Interviewer: How does a nanobody grip helices where greasy side chains lie among arginines and glutamates? That is the problem posed by this site on the nucleoid occlusion factor SlmA from Marinobacter nauticus.

The target sequence is: MTNQKPSRRESILQALVELLQSDPGARITTAGLAKTVGVTEAALYRHFPSKRKMFEALIEFAEEAVFSRCQVILQEQEDVRVRLQQLSHLVLVFAERNPGLCCVLTGDALMGEDESLRKRASQFFERLETQIRQALKEGEIRQGLRPRTTAARGADFVMVFVEGRIQRFVRSSFLRLPTSDFDEAWGLVSEAVWG

The starting nanobody is: QVQLVESGGGMVQPGGSLRLSCAASGFTVRDSYMSWVRRAPGKGPEWVSYIFAGTNSTIYADSVKGRFTISRDNAKNTLYLQMNSLKPEDTALYYCARDNFGLGRSTDYWGQGTQVTVSS

This is the structural model for those sequences.
Amino acid sequence: MTNQKPSRRESILQALVELLQSDPGARITTAGLAKTVGVTEAALYRHFPSKRKMFEALIEFAEEAVFSRCQVILQEQEDVRVRLQQLSHLVLVFAERNPGLCCVLTGDALMGEDESLRKRASQFFERLETQIRQALKEGEIRQGLRPRTTAARGADFVMVFVEGRIQRFVRSSFLRLPTSDFDEAWGLVSEAVWG
Amino acid sequence: QVQLVESGGGMVQPGGSLRLSCAASGFTVRDSYMSWVRRAPGKGPEWVSYIFAGTNSTIYADSVKGRFTISRDNAKNTLYLQMNSLKPEDTALYYCARDNFGLGRSTDYWGQGTQVTVSS
Repeated sequence: MTNQKPSRRESILQALVELLQSDPGARITTAGLAKTVGVTEAALYRHFPSKRKMFEALIEFAEEAVFSRCQVILQEQEDVRVRLQQLSHLVLVFAERNPGLCCVLTGDALMGEDESLRKRASQFFERLETQIRQALKEGEIRQGLRPRTTAARGADFVMVFVEGRIQRFVRSSFLRLPTSDFDEAWGLVSEAVWG
Repeated sequence: QVQLVESGGGMVQPGGSLRLSCAASGFTVRDSYMSWVRRAPGKGPEWVSYIFAGTNSTIYADSVKGRFTISRDNAKNTLYLQMNSLKPEDTALYYCARDNFGLGRSTDYWGQGTQVTVSS
């Protein structure tokens, strides 16, 4: 199998993510992006009719990358404690390997953009929380593994951990890795959820 | 630099077994999402199996479920594919790949692959 080169569309998105990573506070313009890619703004527009559509495509990529892999964990990992550990680890590894995309998911890169994009980005985390809550309910029903409070409150706590690790990653200019000391940190989260 | 070197292919009769190896360098197999992909004559690439970073969670294509087993040896930084009950339709060039999670949505793979031929 030979390595594939990215399409023009993918190259544009890669350039956008790289700009966000290198200067998280910078406003990205279509002119600046076109210059970075080495194309005209007209060529950029052929692939994406607006900057809004570029950000939507990045969020869609994150959803595809994460949730297709979450599906495997949900189907193949029967131990609910391990399942939640794997789901959490997956998301944090994804974040660690996609620093510029994290700026979009946290909303930091969406300041001054169409307000609908913040709602769109939040749906990524809402979907993850729903899957964690469902896994907690399944563990309770099928394995007698009751969270200390409720499935909903347990899922909320796990999401605070996951989102907090991603926020610290972005706010530290990517110096605080989301997966830092994960096994120990997860141990604390697991104790909070189940005891 | 990332490098993946596949080995262990060969000629085998239907019903036989082979174990493929993928020696990795430039990254840690334990901490990586890894896969096997194959390309049969006249066909495009087909993923075969996937193993998750930091876990033993695996997934298999329906065509190989119950016959193939993906695994890794972290001390040797090596990925394996144990192939049992081989069929002529398993004949292909087999590649290992690292899933880099990057934009482009491509799986990294390196080297030339290792040929598996199943014929009587």

Designer: It has to cover hydrophobic surface without stranding charges. All structures and outcomes here are computed predictions about the interface, not measurements. Numbering runs sequentially along each chain, without an antibody scheme.

Interviewer: Binder Phe52 in CDR2 rests on target Ile73, while Arg105 in CDR3 has no steady partner. With Phe52→Leu/Arg105→Gly, which way does binding move?

Designer: Probably nowhere, so the starting design remains our baseline. The pose shifts, with Leu52 against target Ile73 and Gln86 and Gly105 grazing Phe61. Leucine may cover enough to replace the ring.

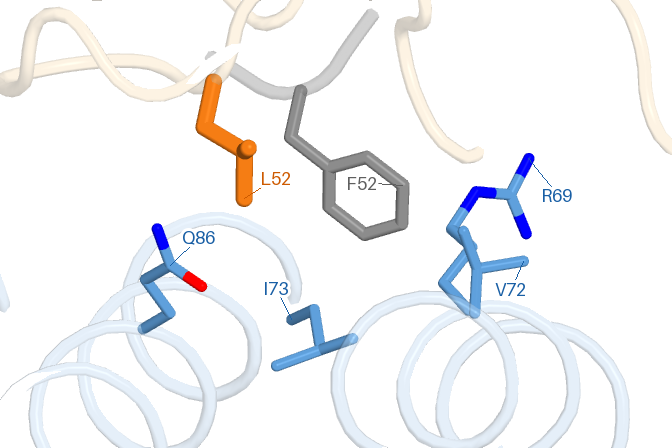
Phe52→Leu is shown with the old side chain gray, the new one orange, and target residues, including Ile73 and Gln86, blue. The close-ups each come from a single predicted structure, whose polar contacts are dashed; only those that persist from model to model count as bonds in the text.

Interviewer: Keep or cut Ser57→Tyr/Asp99→His/Leu103→Ile? Ser57 brushes target Gln86, Asp99 forms a salt bridge with Arg69, and Leu103 sits in the target's Leu13, Gln14, Val17, Leu58 and Phe61 patch.

Designer: Indifferent; predicted binding is flat, and ties are not carried forward. Tyr57 hydrogen-bonds to target Gln85 and Asp183, but the salt bridge and Leu58 contact disappear. Gains and losses may cancel.

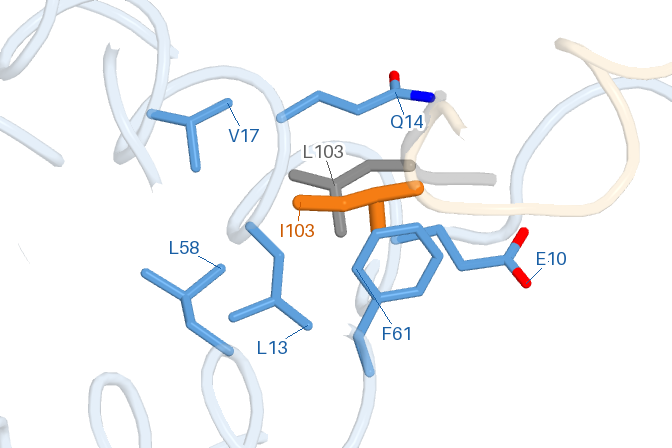
Leu103→Ile is shown among target Leu13, Val17, Leu58 and Phe61.

Interviewer: Binder Ile59 in CDR2 leans on target Glu76. What is the impact of Ile59→Met?

Designer: Modelled binding strength is unaffected. The pose shifts and methionine meets target Val72, apparently an even trade.

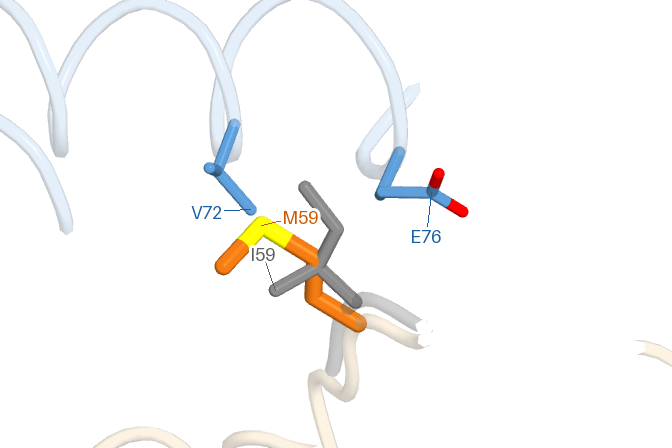
Ile59→Met appears beside target Val72 and Glu76.

Interviewer: In CDR1, the backbone of Asp31 hydrogen-bonds to target Arg97; in CDR3, Tyr109 contacts target Asn3. Suppose the baseline acquires Asp31→Tyr/Tyr109→Gln?

Designer: Predicted binding stays flat. In a shifted pose, Tyr31 reaches target His89 and Asp183, while Gln109 finds no lasting partner. Contacts seem merely to be redistributed.

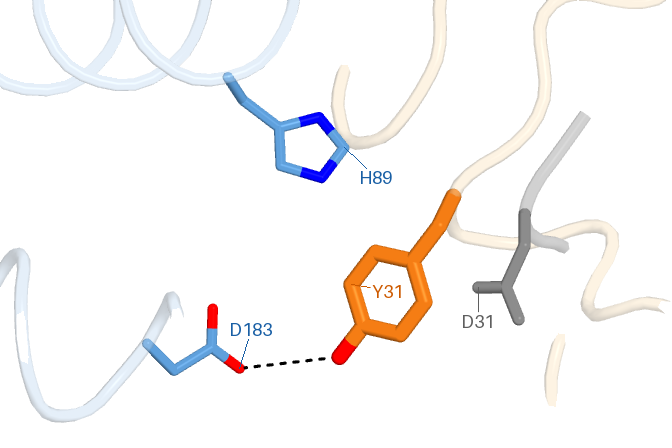
Asp31→Tyr is drawn with target His89 and Asp183.

Interviewer: Tyr33 in CDR1 lies against target Leu90 and Val93. Your call on Tyr33→Phe?

Designer: Keep; predicted binding improves, making this the baseline. Phenylalanine touches the same residues, so contacts alone don't explain it. Plausibly, this greasy surface suits a ring with no hydroxyl to strip of water.

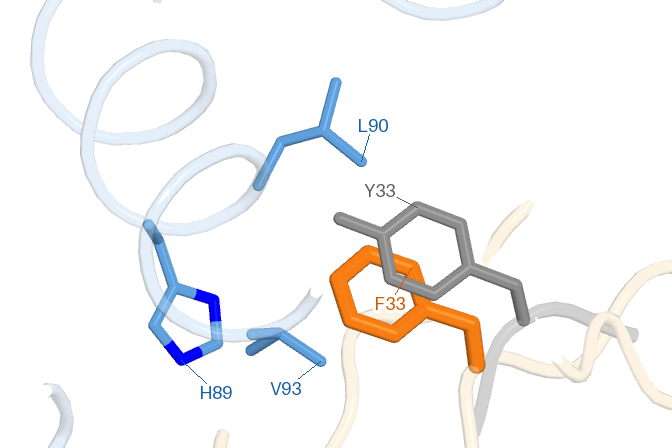
Tyr33→Phe is shown against target His89, Leu90 and Val93.

Interviewer: What does Phe33→Gln/Leu103→Trp do? Phe33 covers target Leu90 and Val93, and Leu103 occupies the patch around Val17.

Designer: Computed binding is about the same, so neither substitution stays. Gln33 loses target Leu90, while Trp103 spans the patch, including Leu58. The larger ring may compensate for the polar glutamine.

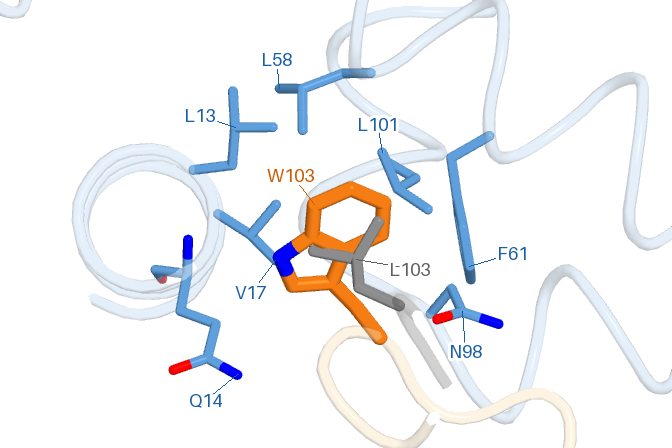
Leu103→Trp appears among target Leu13, Val17, Leu58 and Phe61.

Interviewer: Phe101 in CDR3 contacts target Arg69, Leu90, Val93 and Phe94, with a backbone hydrogen bond to Asn98. Where does Phe101→Leu send binding?

Designer: Upward, the prediction says, and it joins the baseline. Leucine keeps all those partners. The contacts offer no explanation, though a smaller, branched side chain may fit more comfortably.

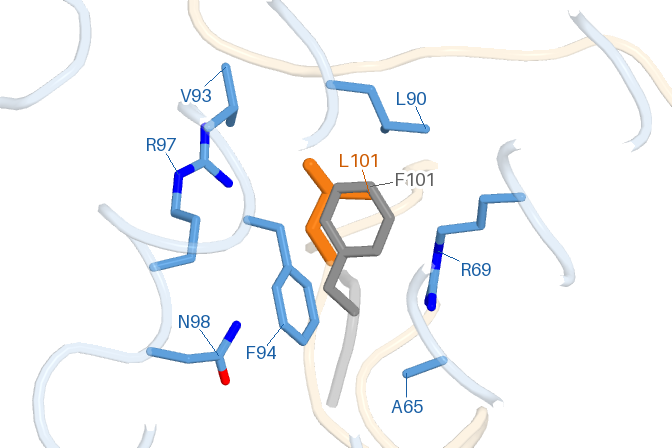
Phe101→Leu is drawn with target Arg69, Leu90, Val93 and Phe94.

Interviewer: Thr55 in CDR2 skims target His89 and Asp183. Keep or cut Thr55→Val?

Designer: Indifferent; expected binding is flat. Valine settles against target His89 as binder Phe52 loses it, perhaps just exchanging one contact for another.

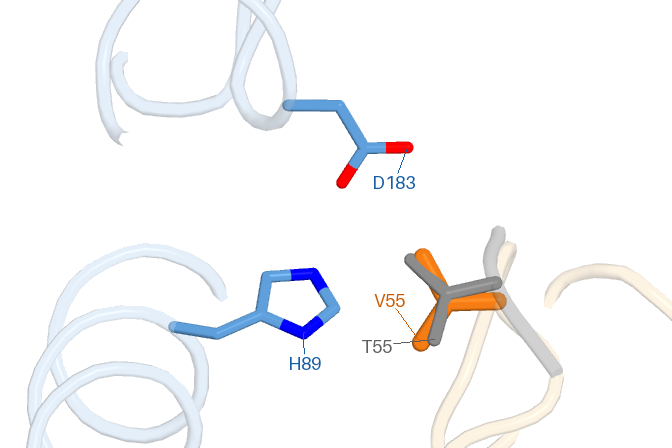
Thr55→Val appears near target His89 and Asp183.

Interviewer: Binder Phe52 touches target Ile73, Gln86 and His89; Arg105 sits near the like-charged target Arg69; Ser106 contacts target Lys5 and Pro6 and hydrogen-bonds to Gln14. What is the impact of Phe52→Ile/Arg105→Asp/Ser106→Glu?

Designer: Predicted binding falls sharply, and the baseline stands. No reliable pose emerges, so contacts cannot explain it. Adjacent acids might be repelled by target Glu10, or the lost ring might matter.

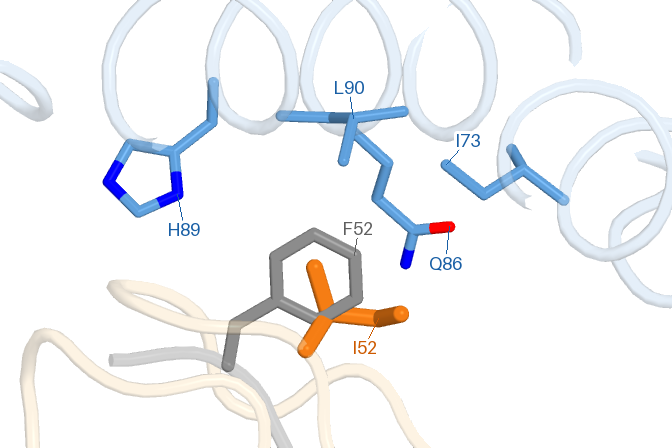
Phe52→Ile is shown with target Ile73, Gln86 and His89.

Interviewer: And if binder Arg105, still near target Arg69, changes alone through Arg105→Lys?

Designer: Modelled binding goes nowhere, so arginine stays. Lysine only grazes target Gln4 and Glu10, and keeping the charge probably changes little.

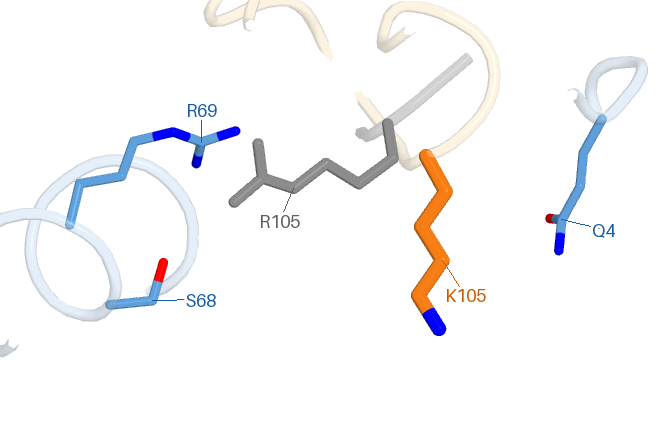
Arg105→Lys is drawn with target Gln4, Ser68 and Arg69.

Interviewer: Give me a call on Leu103→Phe/Arg105→Lys/Asp108→Tyr, all in CDR3. Leu103 now contacts target Gln14, Val17, Phe61 and Phe94; Arg105 neighbours target Arg69, with which Asp108 forms a salt bridge.

Designer: Keep all three; predicted binding improves. Phe103 covers target Leu13, Gln14, Val17, Leu58 and Phe61, Lys105 meets Gln4, and Tyr108 lies against Arg69 and hydrogen-bonds to it. Lysine alone is neutral, which suggests the aromatics help, but this step cannot separate them.

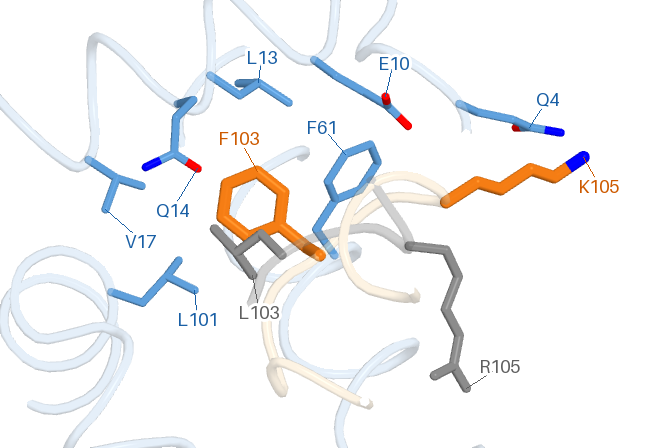
Leu103→Phe/Arg105→Lys appears with target Gln4, Leu13, Val17 and Phe61.

Interviewer: Binder Ser32 and Asn100 both brush target Arg97, and Phe52 rests on Ile73, Gln86 and His89. How does Ser32→Gly/Phe52→His/Asn100→Asp affect binding?

Designer: Its computed strength decreases, so these are dropped. His52 hydrogen-bonds to target His89 but loses Ile73, Gly32 has no steady partner, and Asp100 makes a backbone hydrogen bond to target Arg97. The new polar bonds may not repay the lost packing.

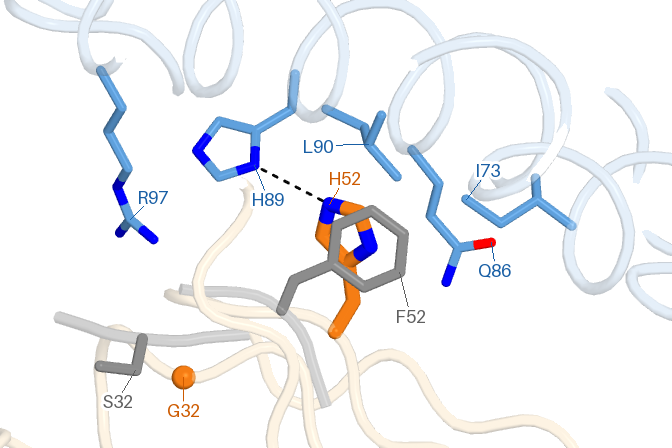
Phe52→His/Ser32→Gly is shown with target Ile73, His89 and Arg97.

Interviewer: Binder Ala53 lightly touches target His89 and Arg97, and Tyr109 lies on Asn3. Which direction with Ala53→Ser/Tyr109→Asn?

Designer: Neither, by prediction. Both new residues make only glancing contacts, probably too peripheral to matter.

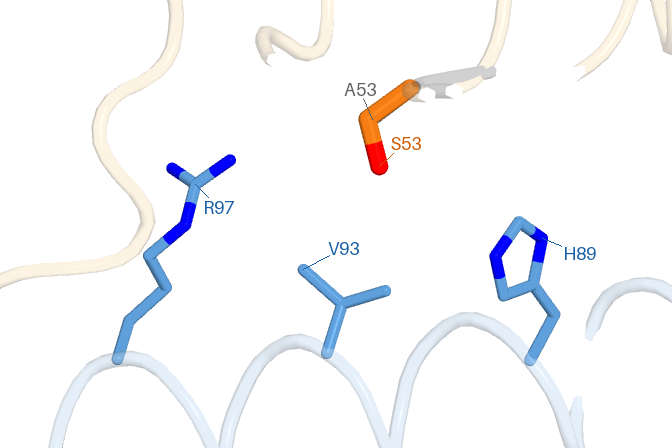
Ala53→Ser appears beside target His89, Val93 and Arg97.

Interviewer: Keep or cut Ile59→Trp/Phe103→Ser/Tyr108→Trp? Ile59 contacts target Ile73, Glu76 and Gln86, Phe103 fills the Val17 patch, and Tyr108 holds target Arg69.

Designer: Cut; predicted binding is far worse, with no trustworthy pose to inspect. Serine would leave the greasy patch uncovered, though either bulky tryptophan could also disrupt the fit.

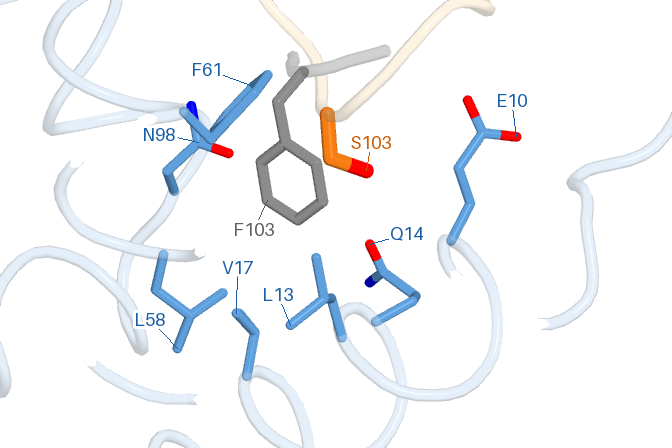
Phe103→Ser is drawn among target Leu13, Val17, Leu58 and Phe61.

Interviewer: Binder Ser32 and Ala53 both skim target Arg97, and the alanine also skims His89. What is the impact of Ser32→Asp/Ala53→Pro?

Designer: Expected binding strength increases slightly, and both enter the baseline. Asp32 forms a salt bridge with target Arg97, and Pro53 presses on Val93. Either the charge pairing or proline's rigid, nonpolar ring could be responsible.

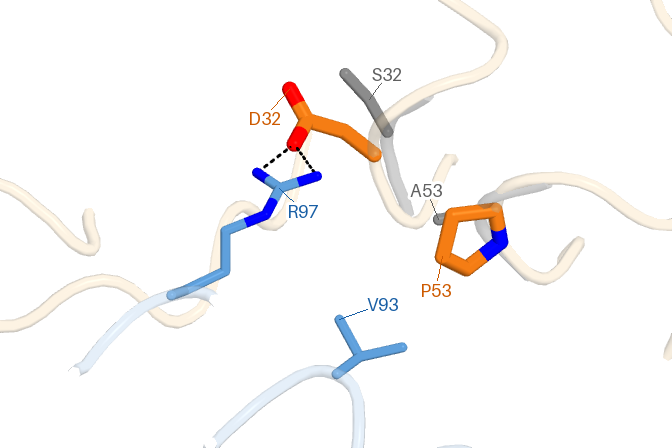
Ser32→Asp/Ala53→Pro is shown with target Val93 and Arg97.

Interviewer: In CDR2, Tyr50 grazes target Arg69 and Ser57 hydrogen-bonds to target Gln86. Where does Tyr50→Glu/Ser57→Tyr take binding?

Designer: Downward in the prediction, so the baseline holds. Glu50 gains a salt bridge with target Arg69 and Tyr57 hydrogen-bonds to Glu78, but binder Phe33 loses target Val93 and Phe52 loses Gln86. Disturbed packing may outweigh the new bonds.

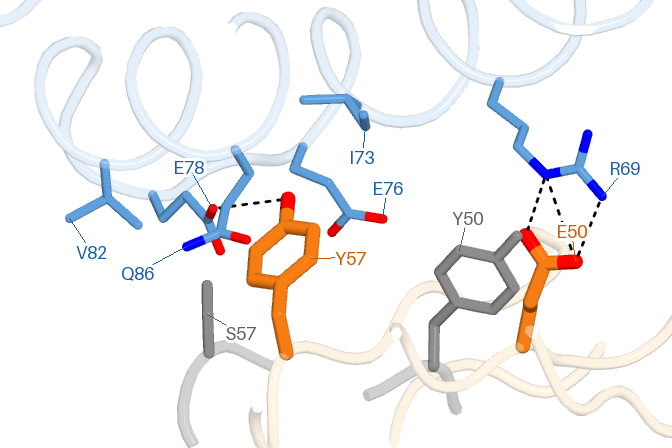
Tyr50→Glu/Ser57→Tyr appears with target Arg69, Glu78 and Gln86.

Interviewer: Your call on Phe52→Thr/Phe103→Leu/Tyr108→Asn? Phe52 contacts target Gln86 and His89, Phe103 spans its patch out to target Leu58 and Leu101, and Tyr108 now lacks a steady partner.

Designer: Cut; modelled binding worsens. Thr52 scarcely reaches target His89, Leu103 misses target Leu58 and Leu101, and Asn108 only brushes Asn3 and Arg69. The smaller side chains probably bury less surface.

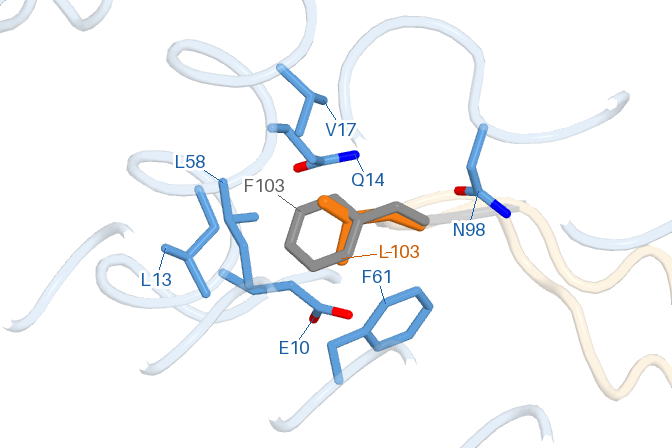
Phe103→Leu is drawn among target Leu13, Val17, Leu58 and Phe61.

Interviewer: Binder Ser106 currently has no stable contact, and Tyr109 rests on target Asn3. What does Ser106→Trp/Tyr109→Gln do?

Designer: Predicted binding strength is unaffected, so neither is kept. Trp106 picks up target Asn3 as Gln109 releases it, seemingly one ring standing in for another.

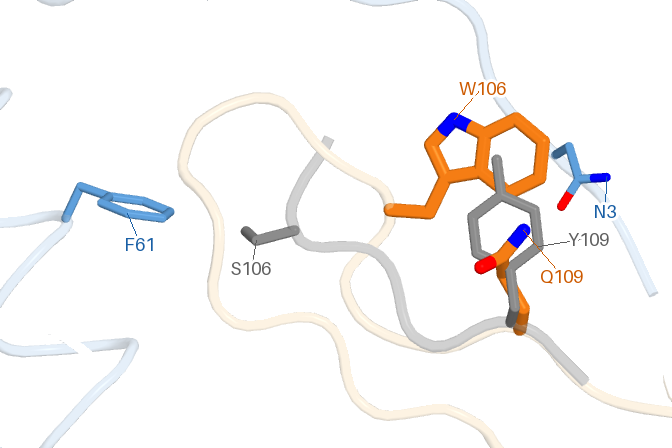
Ser106→Trp/Tyr109→Gln is shown with target Asn3 and Phe61.

Interviewer: Which design comes out best overall?

Designer: The one carrying Ser32→Asp/Tyr33→Phe/Ala53→Pro/Phe101→Leu/Leu103→Phe/Arg105→Lys/Asp108→Tyr. It is predicted to bind far better than the start, with a confidently modelled interface.

Its sequence is: QVQLVESGGGMVQPGGSLRLSCAASGFTVRDDFMSWVRRAPGKGPEWVSYIFPGTNSTIYADSVKGRFTISRDNAKNTLYLQMNSLKPEDTALYYCARDNLGFGKSTYYWGQGTQVTVSS

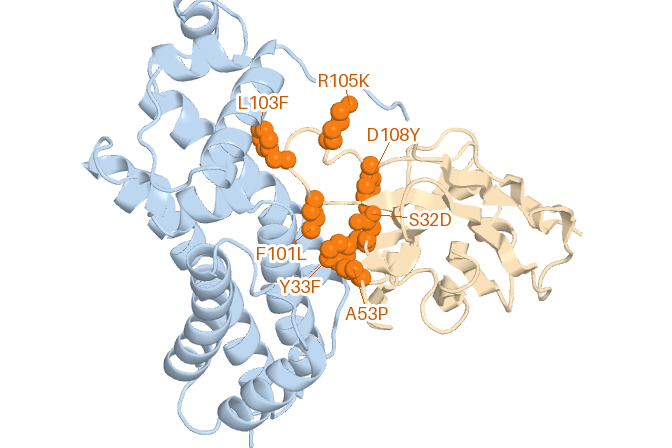
The whole final complex shows the target pale blue, the binder pale orange, and side chains that differ from the start as orange spheres.

Interviewer: So what does this target want from a binder?

Designer: The predictions favor well-fitted hydrophobic side chains on two patches. Around target Leu90, Val93 and Phe94, they prefer phenylalanine at binder position 33 and leucine at 101, each supported by a single substitution. The target's Leu13, Val17, Leu58 and Phe61 patch appears to want a large hydrophobe at binder 103, such as phenylalanine, though that evidence comes from combined steps.

Around these, the favored design pairs binder Asp32 with target Arg97 and Asp99 with Arg69, sets Pro53 on Val93, and keeps Phe52 against Gln86 and His89. Binder positions 55 and 109 look tolerant. The predictions disfavor combinations that put small or polar residues at 52 or 103, or adjacent acids at 105 and 106, and a new salt bridge seems a poor bargain when it costs established packing.